A tyrosine on one of the target's loops, next to strands carrying both acidic and hydrophobic side chains, is the landmark of this binding site. The target is a DUF1292 domain-containing protein from Lachnospiraceae, possibly just one domain of it, and the binder is a 116-residue nanobody. Every structure and binding effect described here is inferred by computation, not observed in an experiment.

Target sequence: MRVLLKNFETGDFYVKEAYEVSYGIVDVDTEQRAVVFELSDGTGDFGIKGLSPEEGNELVRKVAIQGYIDLTHYEDVYFEPYFDEDEE

Starting nanobody: QVQLVESGGGLVRTGGSLRLSCAASGSTSGIPKMKWYRQAPGLQREWIATIYRGGMTLYASSVEGRFTGSRENEETVYLYLNNLEPEDTAVYYCEVYDYKEGETYWGQGTQVTVSS

This is the structural model for those sequences.
């Protein structure tokens, strides 16, 4: 699955390959939910927070069917790096 | 090359609690995340949690508010199972994806049985 992303500091677009997409709960205390894209390159995972169950499951369905997603317009996209940025 | 060993399963009554453990070995590139799955008799394997190196955890909706994952260190994660129901009866597996080899490694599983 191909994920289109934007570097908001430079304005450049870039593509990542995801091998898994899932919808789940990332913070039980605040009931925060996210769609998470697991990347093949080992740099980290991307997520979109704040989706209702209906929104999250529809996003997962859309990506599963079409094999790609454009995330360049989501403001709540975050990156969960596999390595601490302060240690790199 | 990664070996995974689950432990902590057992027989508990409805409403009971268990702590599962997964210990990894043999990784040379680190383990950025570890996942928990379960498989009940006659059903397909179900993803239930992902535990990242930094301690952040993603949970499936089916276990919302009842299960808690934690990362003790690079090689060890726990899964705390609370308010267990008979429907939670399954073999629980941990899983690691090695992105360098493109290989998925599984443990042997630990049995959880919840009696009414």
């Amino acid at each position: 699955m191909r994920v289109l992303l934007k570097n908001f500091e430079t304005g450049d677009f870039y593509v990542k390959e995801a091998y898994e997409v899932s919808y789940g709960i990332v913070d039980v205390d605040t009931e925060q939910r996210a769609v998470v894209f697991e990347l093949s390159d080992g740099t980290g995972d991307f997520g979109i927070k704040g989706l209702s169950p209906e929104e999250g499951n529809e996003l997962v369905r859309k990506v599963a069917i079409q094999g790609y997603i454009d995330l360049t317009h989501y403001e709540d996209v975050y990156f969960e790096p596999y390595f601490d940025e302060d240690e790199e | 090359q990664v070996q995974l060993v689950e432990s902590g399963g057992g027989l508990v009554r409805t409403g009971g609690s268990l702590r599962l453990s997964c210990a990894a070995s043999g990784s040379t590139s680190g383990i950025p995340k570890m996942k928990w799955y379960r498989q009940a008799p006659g059903l397909q394997r179900e993803w239930i949690a992902t535990i990242y190196r930094g301690g952040m955890t993603l949970y499936a909706s089916s276990v919302e508010g009842r299960f808690t994952g934690s990362r003790e260190n690079e090689e060890t994660v726990y899964l705390y199972l609370n308010n267990l129901e008979p429907e939670d009866t399954a073999v629980y597996y941990c899983e690691v994806y090695d992105y360098k080899e493109g290989e998925t490694y599984w443990g042997q599983g630990t049995q959880v049985t919840v009696s009414s």

Residues are numbered sequentially along each chain, without an antibody numbering scheme. That tyrosine is the target's Tyr82, and the nanobody meets the site mainly through its three binding loops, CDR1, CDR2 and CDR3. Each design makes substitutions in the running best, initially the starting nanobody, and is compared with it.

The binder's Thr104, in CDR3, has no steady contact with the target. What does Thr104Ser do to predicted affinity?

Result: Nothing meaningful, and the running best stands. Serine makes no steady contact either, so the missing methyl group probably has little to do with the interface.

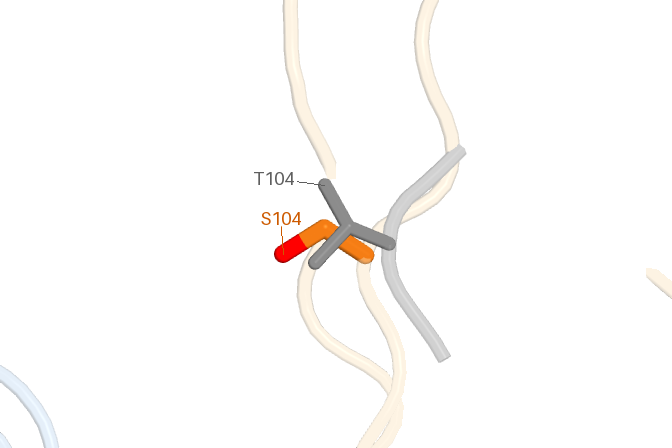
Thr104Ser, with no target residue near enough to draw; close-ups show old side chains in gray, new ones in orange and target residues in blue. Here and below, any dashes link polar atoms that lie close in one sampled model; the discussion ignores those that don't recur across predictions.

Pro32 in CDR1 rests against the target's Tyr82, and Tyr97 in CDR3 against its Tyr19. Does Pro32Ala with Tyr97Met bring stronger predicted binding?

Result: No, it weakens. Both new residues keep those partners, but hydrogen bonds from the binder's Lys33 and Arg53 disappear. Two more flexible residues may hold the loops less precisely, though neither can be singled out.

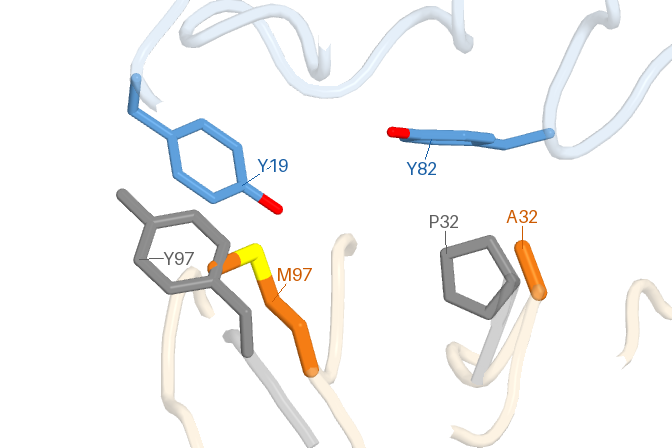
Pro32Ala and Tyr97Met with the target's Tyr19 and Tyr82.

Tyr52 in CDR2 hydrogen-bonds to the target's Asp45 and lies against Asp45 and Glu80. Is Tyr52Asn likely to gain or lose affinity?

Result: Likely to lose a great deal. Asparagine only grazes Glu80, and the binder's Lys33 and Arg53 lose their hydrogen bonds to the target's tyrosines. The ring seems to support its neighbours as well as making contacts itself.

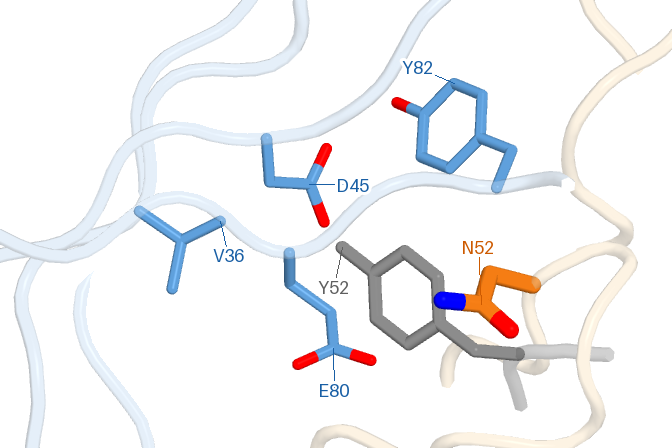
Tyr52Asn with the target's Val36, Asp45, Glu80 and Tyr82.

Take the same tyrosine, still against the target's Asp45 and Glu80. How does Tyr52Thr alter predicted recognition?

Result: It worsens sharply, and the binder cannot be placed with confidence. Threonine keeps a hydroxyl, but presumably lacks the reach and flat surface of the ring.

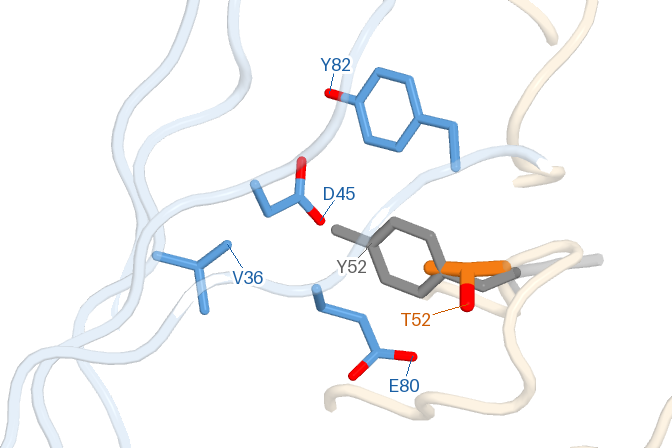
Tyr52Thr with the target's Val36, Asp45, Glu80 and Tyr82.

Return to Pro32 and Tyr97, which touch the target's Tyr82 and Tyr19 respectively. What does Pro32Val with Tyr97Ser do to modelled affinity?

Result: Lowers it greatly. Valine touches the target's Tyr82 and Phe83, while serine finds no steady partner. Uncovering Tyr19 is a plausible cause, although this pair cannot establish it.

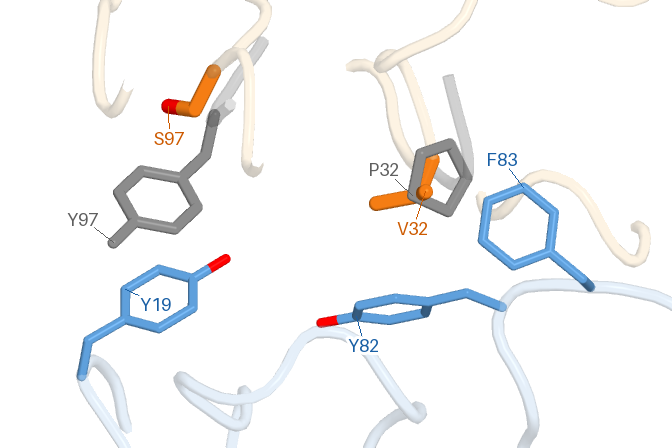
Pro32Val and Tyr97Ser with the target's Tyr19, Tyr82 and Phe83.

Lys33 in CDR1 forms salt bridges with the target's Glu38 and Asp45 and hydrogen bonds with its Tyr19 and Tyr82. Leu58 in CDR2 covers the target's Gly24, Ile25, Val26 and Val36. Does Lys33Tyr with Leu58Glu strengthen computed binding?

Result: No, it weakens drastically, and no reliable binding pose emerges. A bulky ring in a polar cluster and a charge on a hydrophobic patch could each be responsible.

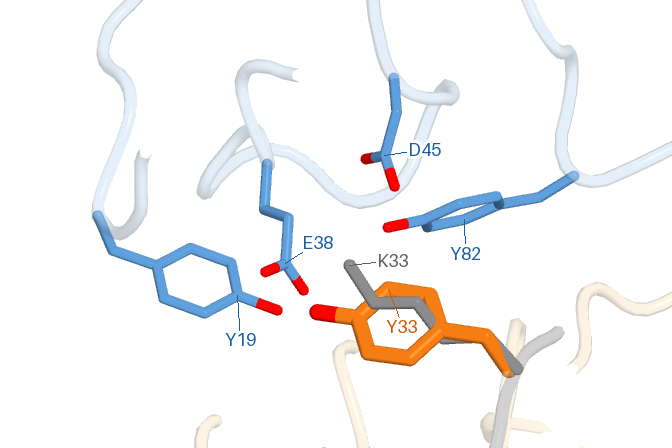
Lys33Tyr, with the variant overlaid on the earlier design's pose, beside the target's Tyr19, Glu38, Asp45 and Tyr82.

Tyr52 meets the target's Asp45 and Glu80, and Leu58 sits on that hydrophobic patch. Is Tyr52Asp with Leu58Ile expected to gain or lose affinity?

Result: Expected to lose it. Isoleucine keeps most of the patch, but aspartate makes no steady contact, and the binder's Lys33 and Arg53 again lose hydrogen bonds. The resemblance to Tyr52Asn points toward the missing ring, without clearing isoleucine.

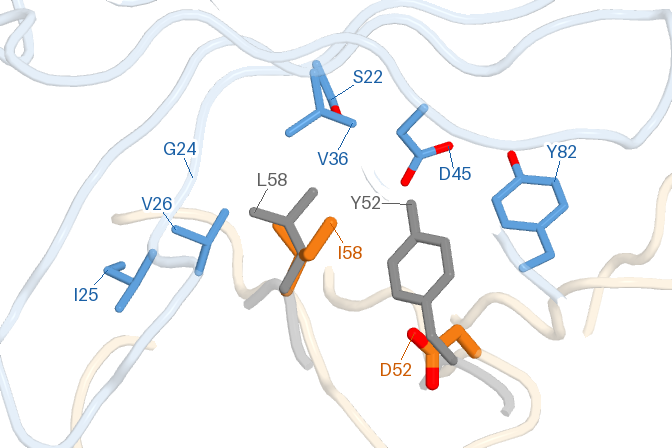
Tyr52Asp and Leu58Ile with the target's Gly24, Val26, Val36 and Asp45.

Met56 in CDR2 leans on the target's Glu80. How does Met56Ile alter modelled recognition?

Result: It is essentially unchanged, so the starting nanobody remains the running best. Isoleucine touches the target's Phe79 and Glu80. One hydrophobic side chain seems as good as the other beside this acid.

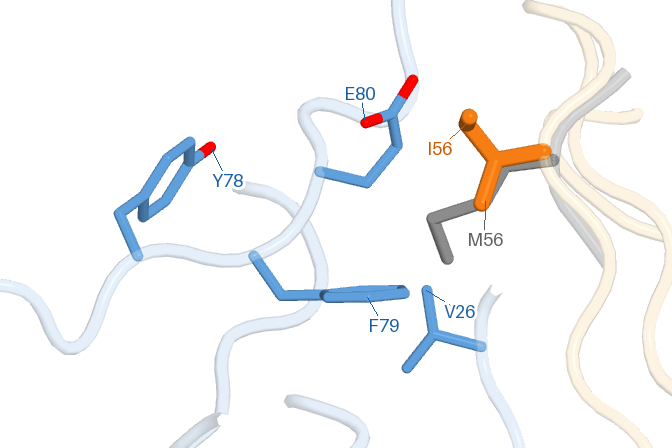
Met56Ile with the target's Val26, Phe79 and Glu80.

Lys33 bridges to the target's Glu38 and Asp45 and hydrogen-bonds to its Tyr19 and Tyr82. What does Lys33Asn alone do to predicted affinity?

Result: Raises it, and this design becomes the running best. Asparagine hydrogen-bonds to the target's Glu38, Asp45 and Tyr82. The binder's Tyr52 gives up its hydrogen bond to Asp45 but settles against the target's Val36 and Glu38. A short, neutral amide may allow a closer fit that outweighs the lost salt bridges.

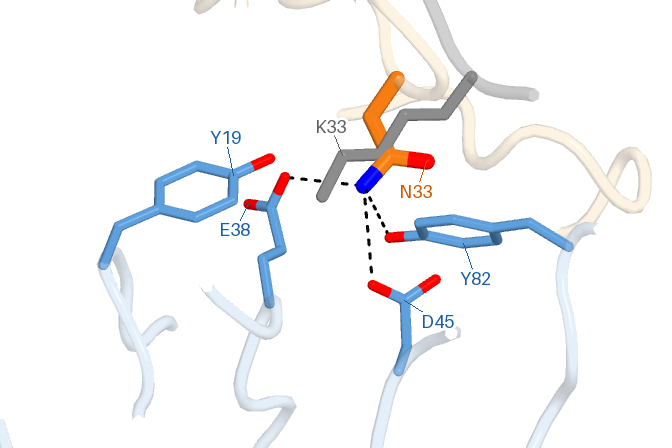
Lys33Asn with the target's Tyr19, Glu38, Asp45 and Tyr82.

Leu58 now covers the target's Ser22, Gly24, Val26 and Val36. Its CDR2 neighbour Tyr59 lies against the target's Ile25, and their backbones share a hydrogen bond. Does Leu58Ile with Tyr59Trp bring stronger predicted binding?

Result: No, it is far weaker. Isoleucine keeps leucine's partners and adds the target's Tyr23, while tryptophan keeps the backbone bond but loses the packing on Ile25. These small differences do not explain so large a drop.

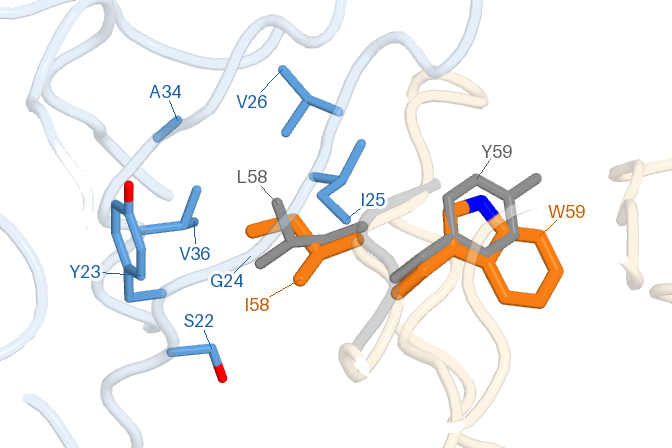
Leu58Ile and Tyr59Trp with the target's Ser22, Gly24, Ile25, Val26 and Val36.

Tyr52 now rests on the target's Val36, Glu38 and Asp45, while Thr104 has no steady partner. Is Tyr52Phe with Thr104Ser likely to gain or lose affinity?

Result: Likely neither, and the running best stands. Phenylalanine touches the same residues and serine stays out of contact, suggesting that the ring is what counts at position 52.

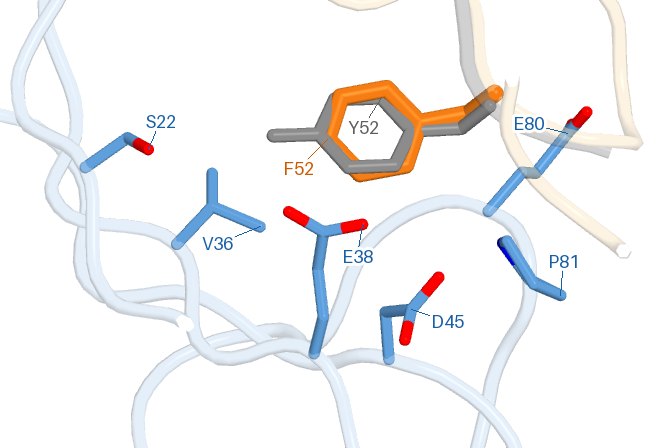
Tyr52Phe with the target's Val36, Glu38, Asp45 and Glu80.

Consider Tyr52 by itself, on the target's Val36, Glu38 and Asp45. How does Tyr52Phe alter computed recognition?

Result: It is about the same, and tyrosine stays. The packing is preserved, so with Asn33 in the binder the hydroxyl appears dispensable.

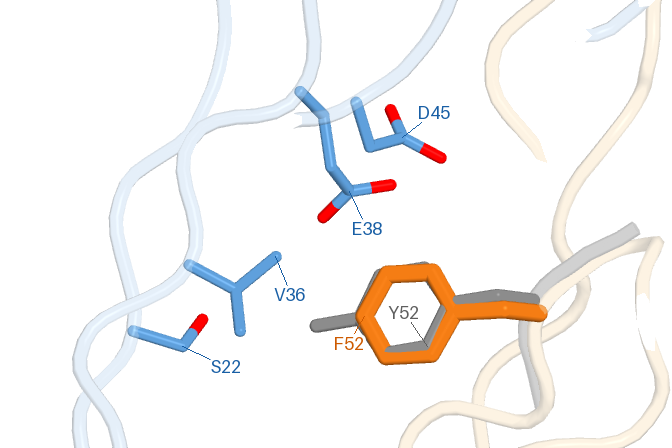
Tyr52Phe with the target's Ser22, Val36, Glu38 and Asp45.

Tyr99 in CDR3 lies over the target's loop at Asp41 and Gly42. What does Tyr99Asp do to predicted affinity?

Result: Lowers it. Aspartate leaves that loop for the target's Tyr19, and a new salt bridge from the binder's Arg53 to the target's Asp45 does not compensate. Glycine exposes backbone for a ring to lie on, which a small acid probably covers poorly, especially beside another acid.

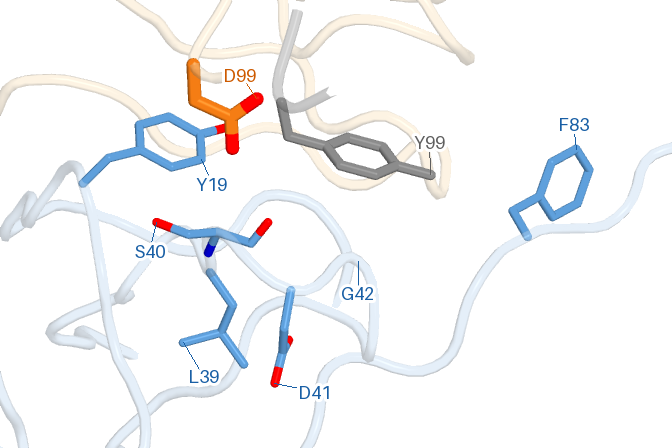
Tyr99Asp with the target's Tyr19, Asp41 and Gly42.

Leu58 covers the target's hydrophobic patch, and Tyr59 pairs with the backbone of its Ile25. Does Leu58Pro with Tyr59Arg strengthen modelled binding?

Result: No, it weakens severely, leaving the binder's position uncertain. Proline restricts the backbone and may disrupt the pairing next door, though arginine could also contribute.

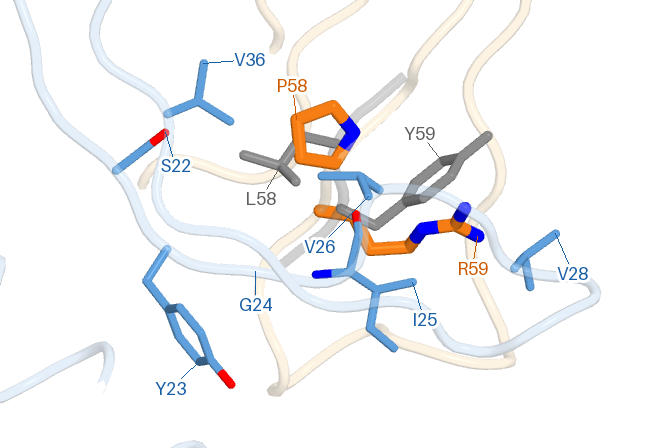
Leu58Pro and Tyr59Arg with the target's Gly24, Ile25, Val26 and Val36.

Pro32 still touches the target's Tyr82. Is Pro32Val alone expected to gain or lose affinity?

Result: Neither is expected, and proline stays. Valine makes no steady contact, so this packing seems optional. That shifts suspicion for the earlier Pro32Val and Tyr97Ser loss toward serine, although that design still had Lys33.

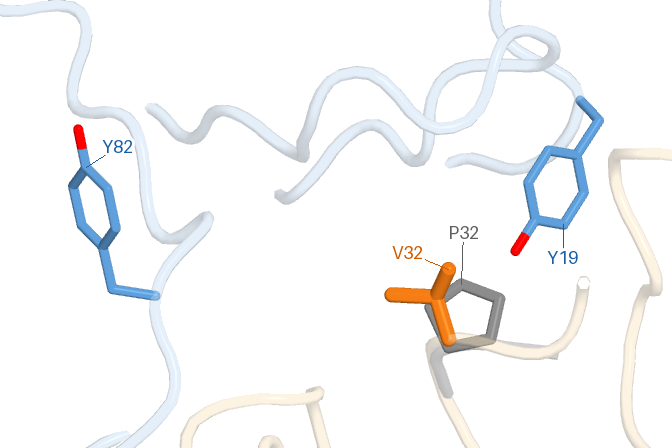
Pro32Val with the target's Tyr19 and Tyr82.

The binder's Asn33 hydrogen-bonds to the target's Glu38, Asp45 and Tyr82, while Tyr99 covers its Asp41 and Gly42. How does Asn33Arg with Tyr99Val alter predicted recognition?

Result: It worsens. Arginine forms salt bridges with Glu38 and Asp45 but lacks the bond to Tyr82, and valine only brushes the target. Crowding at position 33, the missing ring at 99, or both may outweigh the charge pairing.

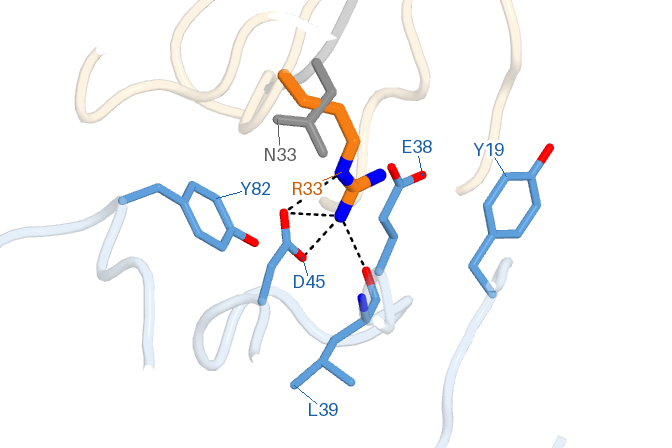
Asn33Arg with the target's Glu38, Leu39, Asp45 and Tyr82.

Met56 now touches the target's Val26, and Tyr97 its Tyr19. What does Met56Arg with Tyr97Arg do to computed affinity?

Result: Raises it, and both substitutions join Asn33 in the running best. Arg56 forms salt bridges with the target's Asp45 and Glu80, while Arg97 keeps the packing on Tyr19. The binder's Asn33 lets go of Asp45, and its Lys35 gains a bridge to the target's Glu20. Added positive charge plausibly suits this acidic surface, but the credit cannot be divided between the arginines.

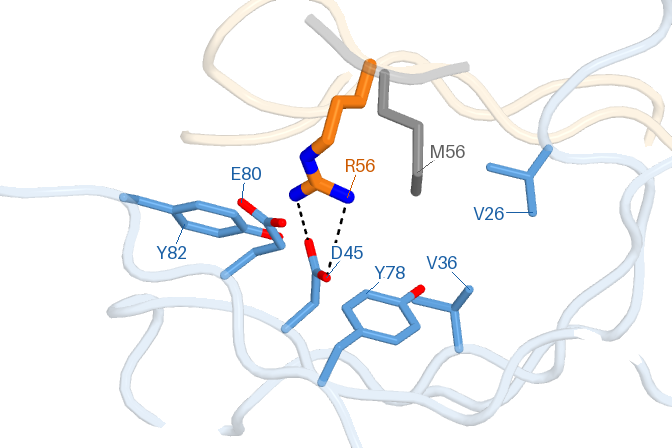
Met56Arg with the target's Val26, Asp45 and Glu80.

Tyr52 now packs against the target's Val36, Glu38 and Tyr82, while Glu103 in CDR3 has no steady contact. Does Tyr52Phe with Glu103Arg bring stronger predicted binding?

Result: No, it roughly matches the running best, which stands. Phenylalanine stays on Val36 and Glu38, Arg103 finds no partner, and the binder's Arg56 loses its bridge to the target's Glu80. Positive charge away from the interface seems to offer little.

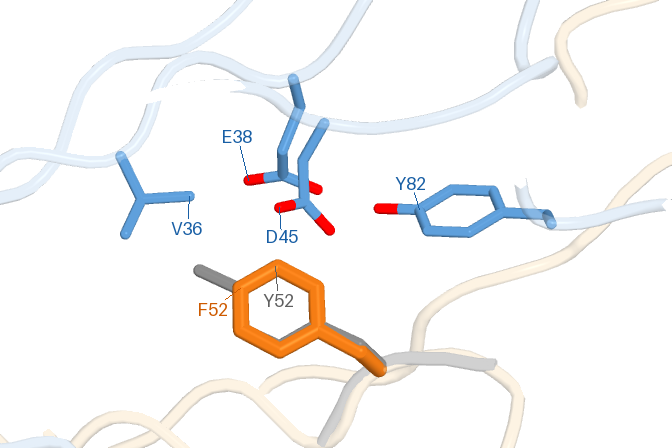
Tyr52Phe with the target's Val36, Glu38, Asp45 and Tyr82.

The binder's Asn33 hydrogen-bonds to the target's Glu38 and Tyr82, and Tyr52 packs on both and on Val36. Is Asn33Arg with Tyr52Arg likely to gain or lose affinity?

Result: Likely to lose heavily. The binder's new Arg33 bridges to Glu38, and Arg52 to the target's Asp45 and Glu80. However, its Arg56 loses Asp45, and its Arg53 loses a hydrogen bond to the Tyr82 backbone. The arginines may compete for the same acids, and the ring on Val36 is gone.

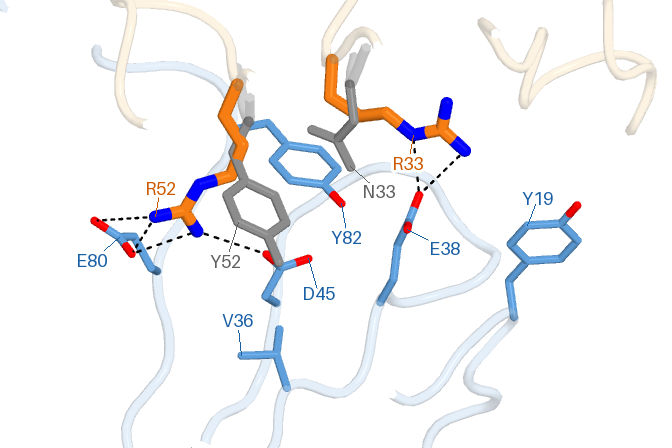
Asn33Arg and Tyr52Arg with the target's Val36, Glu38, Asp45, Glu80 and Tyr82.

The best design overall carries Lys33Asn, Met56Arg and Tyr97Arg. It is predicted to bind far better than the starting nanobody, with a confidently modelled interface.

Final nanobody: QVQLVESGGGLVRTGGSLRLSCAASGSTSGIPNMKWYRQAPGLQREWIATIYRGGRTLYASSVEGRFTGSRENEETVYLYLNNLEPEDTAVYYCEVRDYKEGETYWGQGTQVTVSS

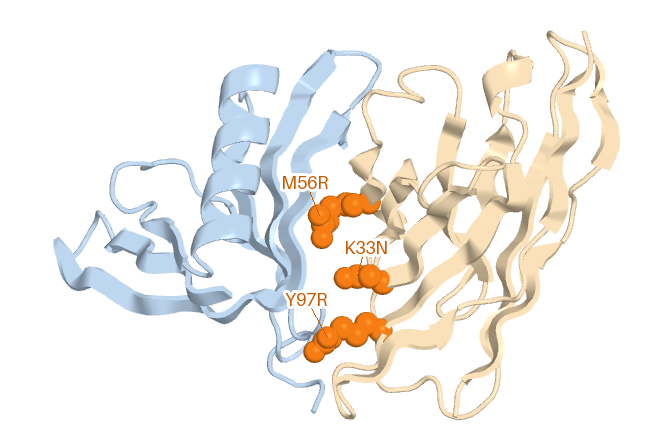
The whole final complex, with the target in pale blue, the binder in pale orange and side chains that differ from the start as orange spheres.

What, then, does this target want from a binder? The predictions favor a compact polar residue at binder position 33, hydrogen-bonding to the target's Glu38 and Tyr82, beside an aromatic ring at 52, either tyrosine or phenylalanine. They favor keeping Leu58 on the target's Val26 and Val36, Tyr59 paired with its Ile25 backbone, and Tyr99 over its Asp41 and Gly42. Arginines at 56 and 97 are favored as a pair, one reaching the target's Asp45 and Glu80 and the other covering its Tyr19. The binder's Lys35, Arg53 and Glu64 add salt bridges, but were never varied.

The predictions argue against removing the ring at 52 or putting an acid at 99. Less certainly, since these changes came in pairs, they disfavor bulky residues at 33, serine at 97 and replacements at 58 and 59. Positions 32, 103 and 104 appear more tolerant. Despite the target's many acids, extra salt bridges are not enough, and the modelled interface fares best when positive charge is added with the aromatic and hydrophobic core intact.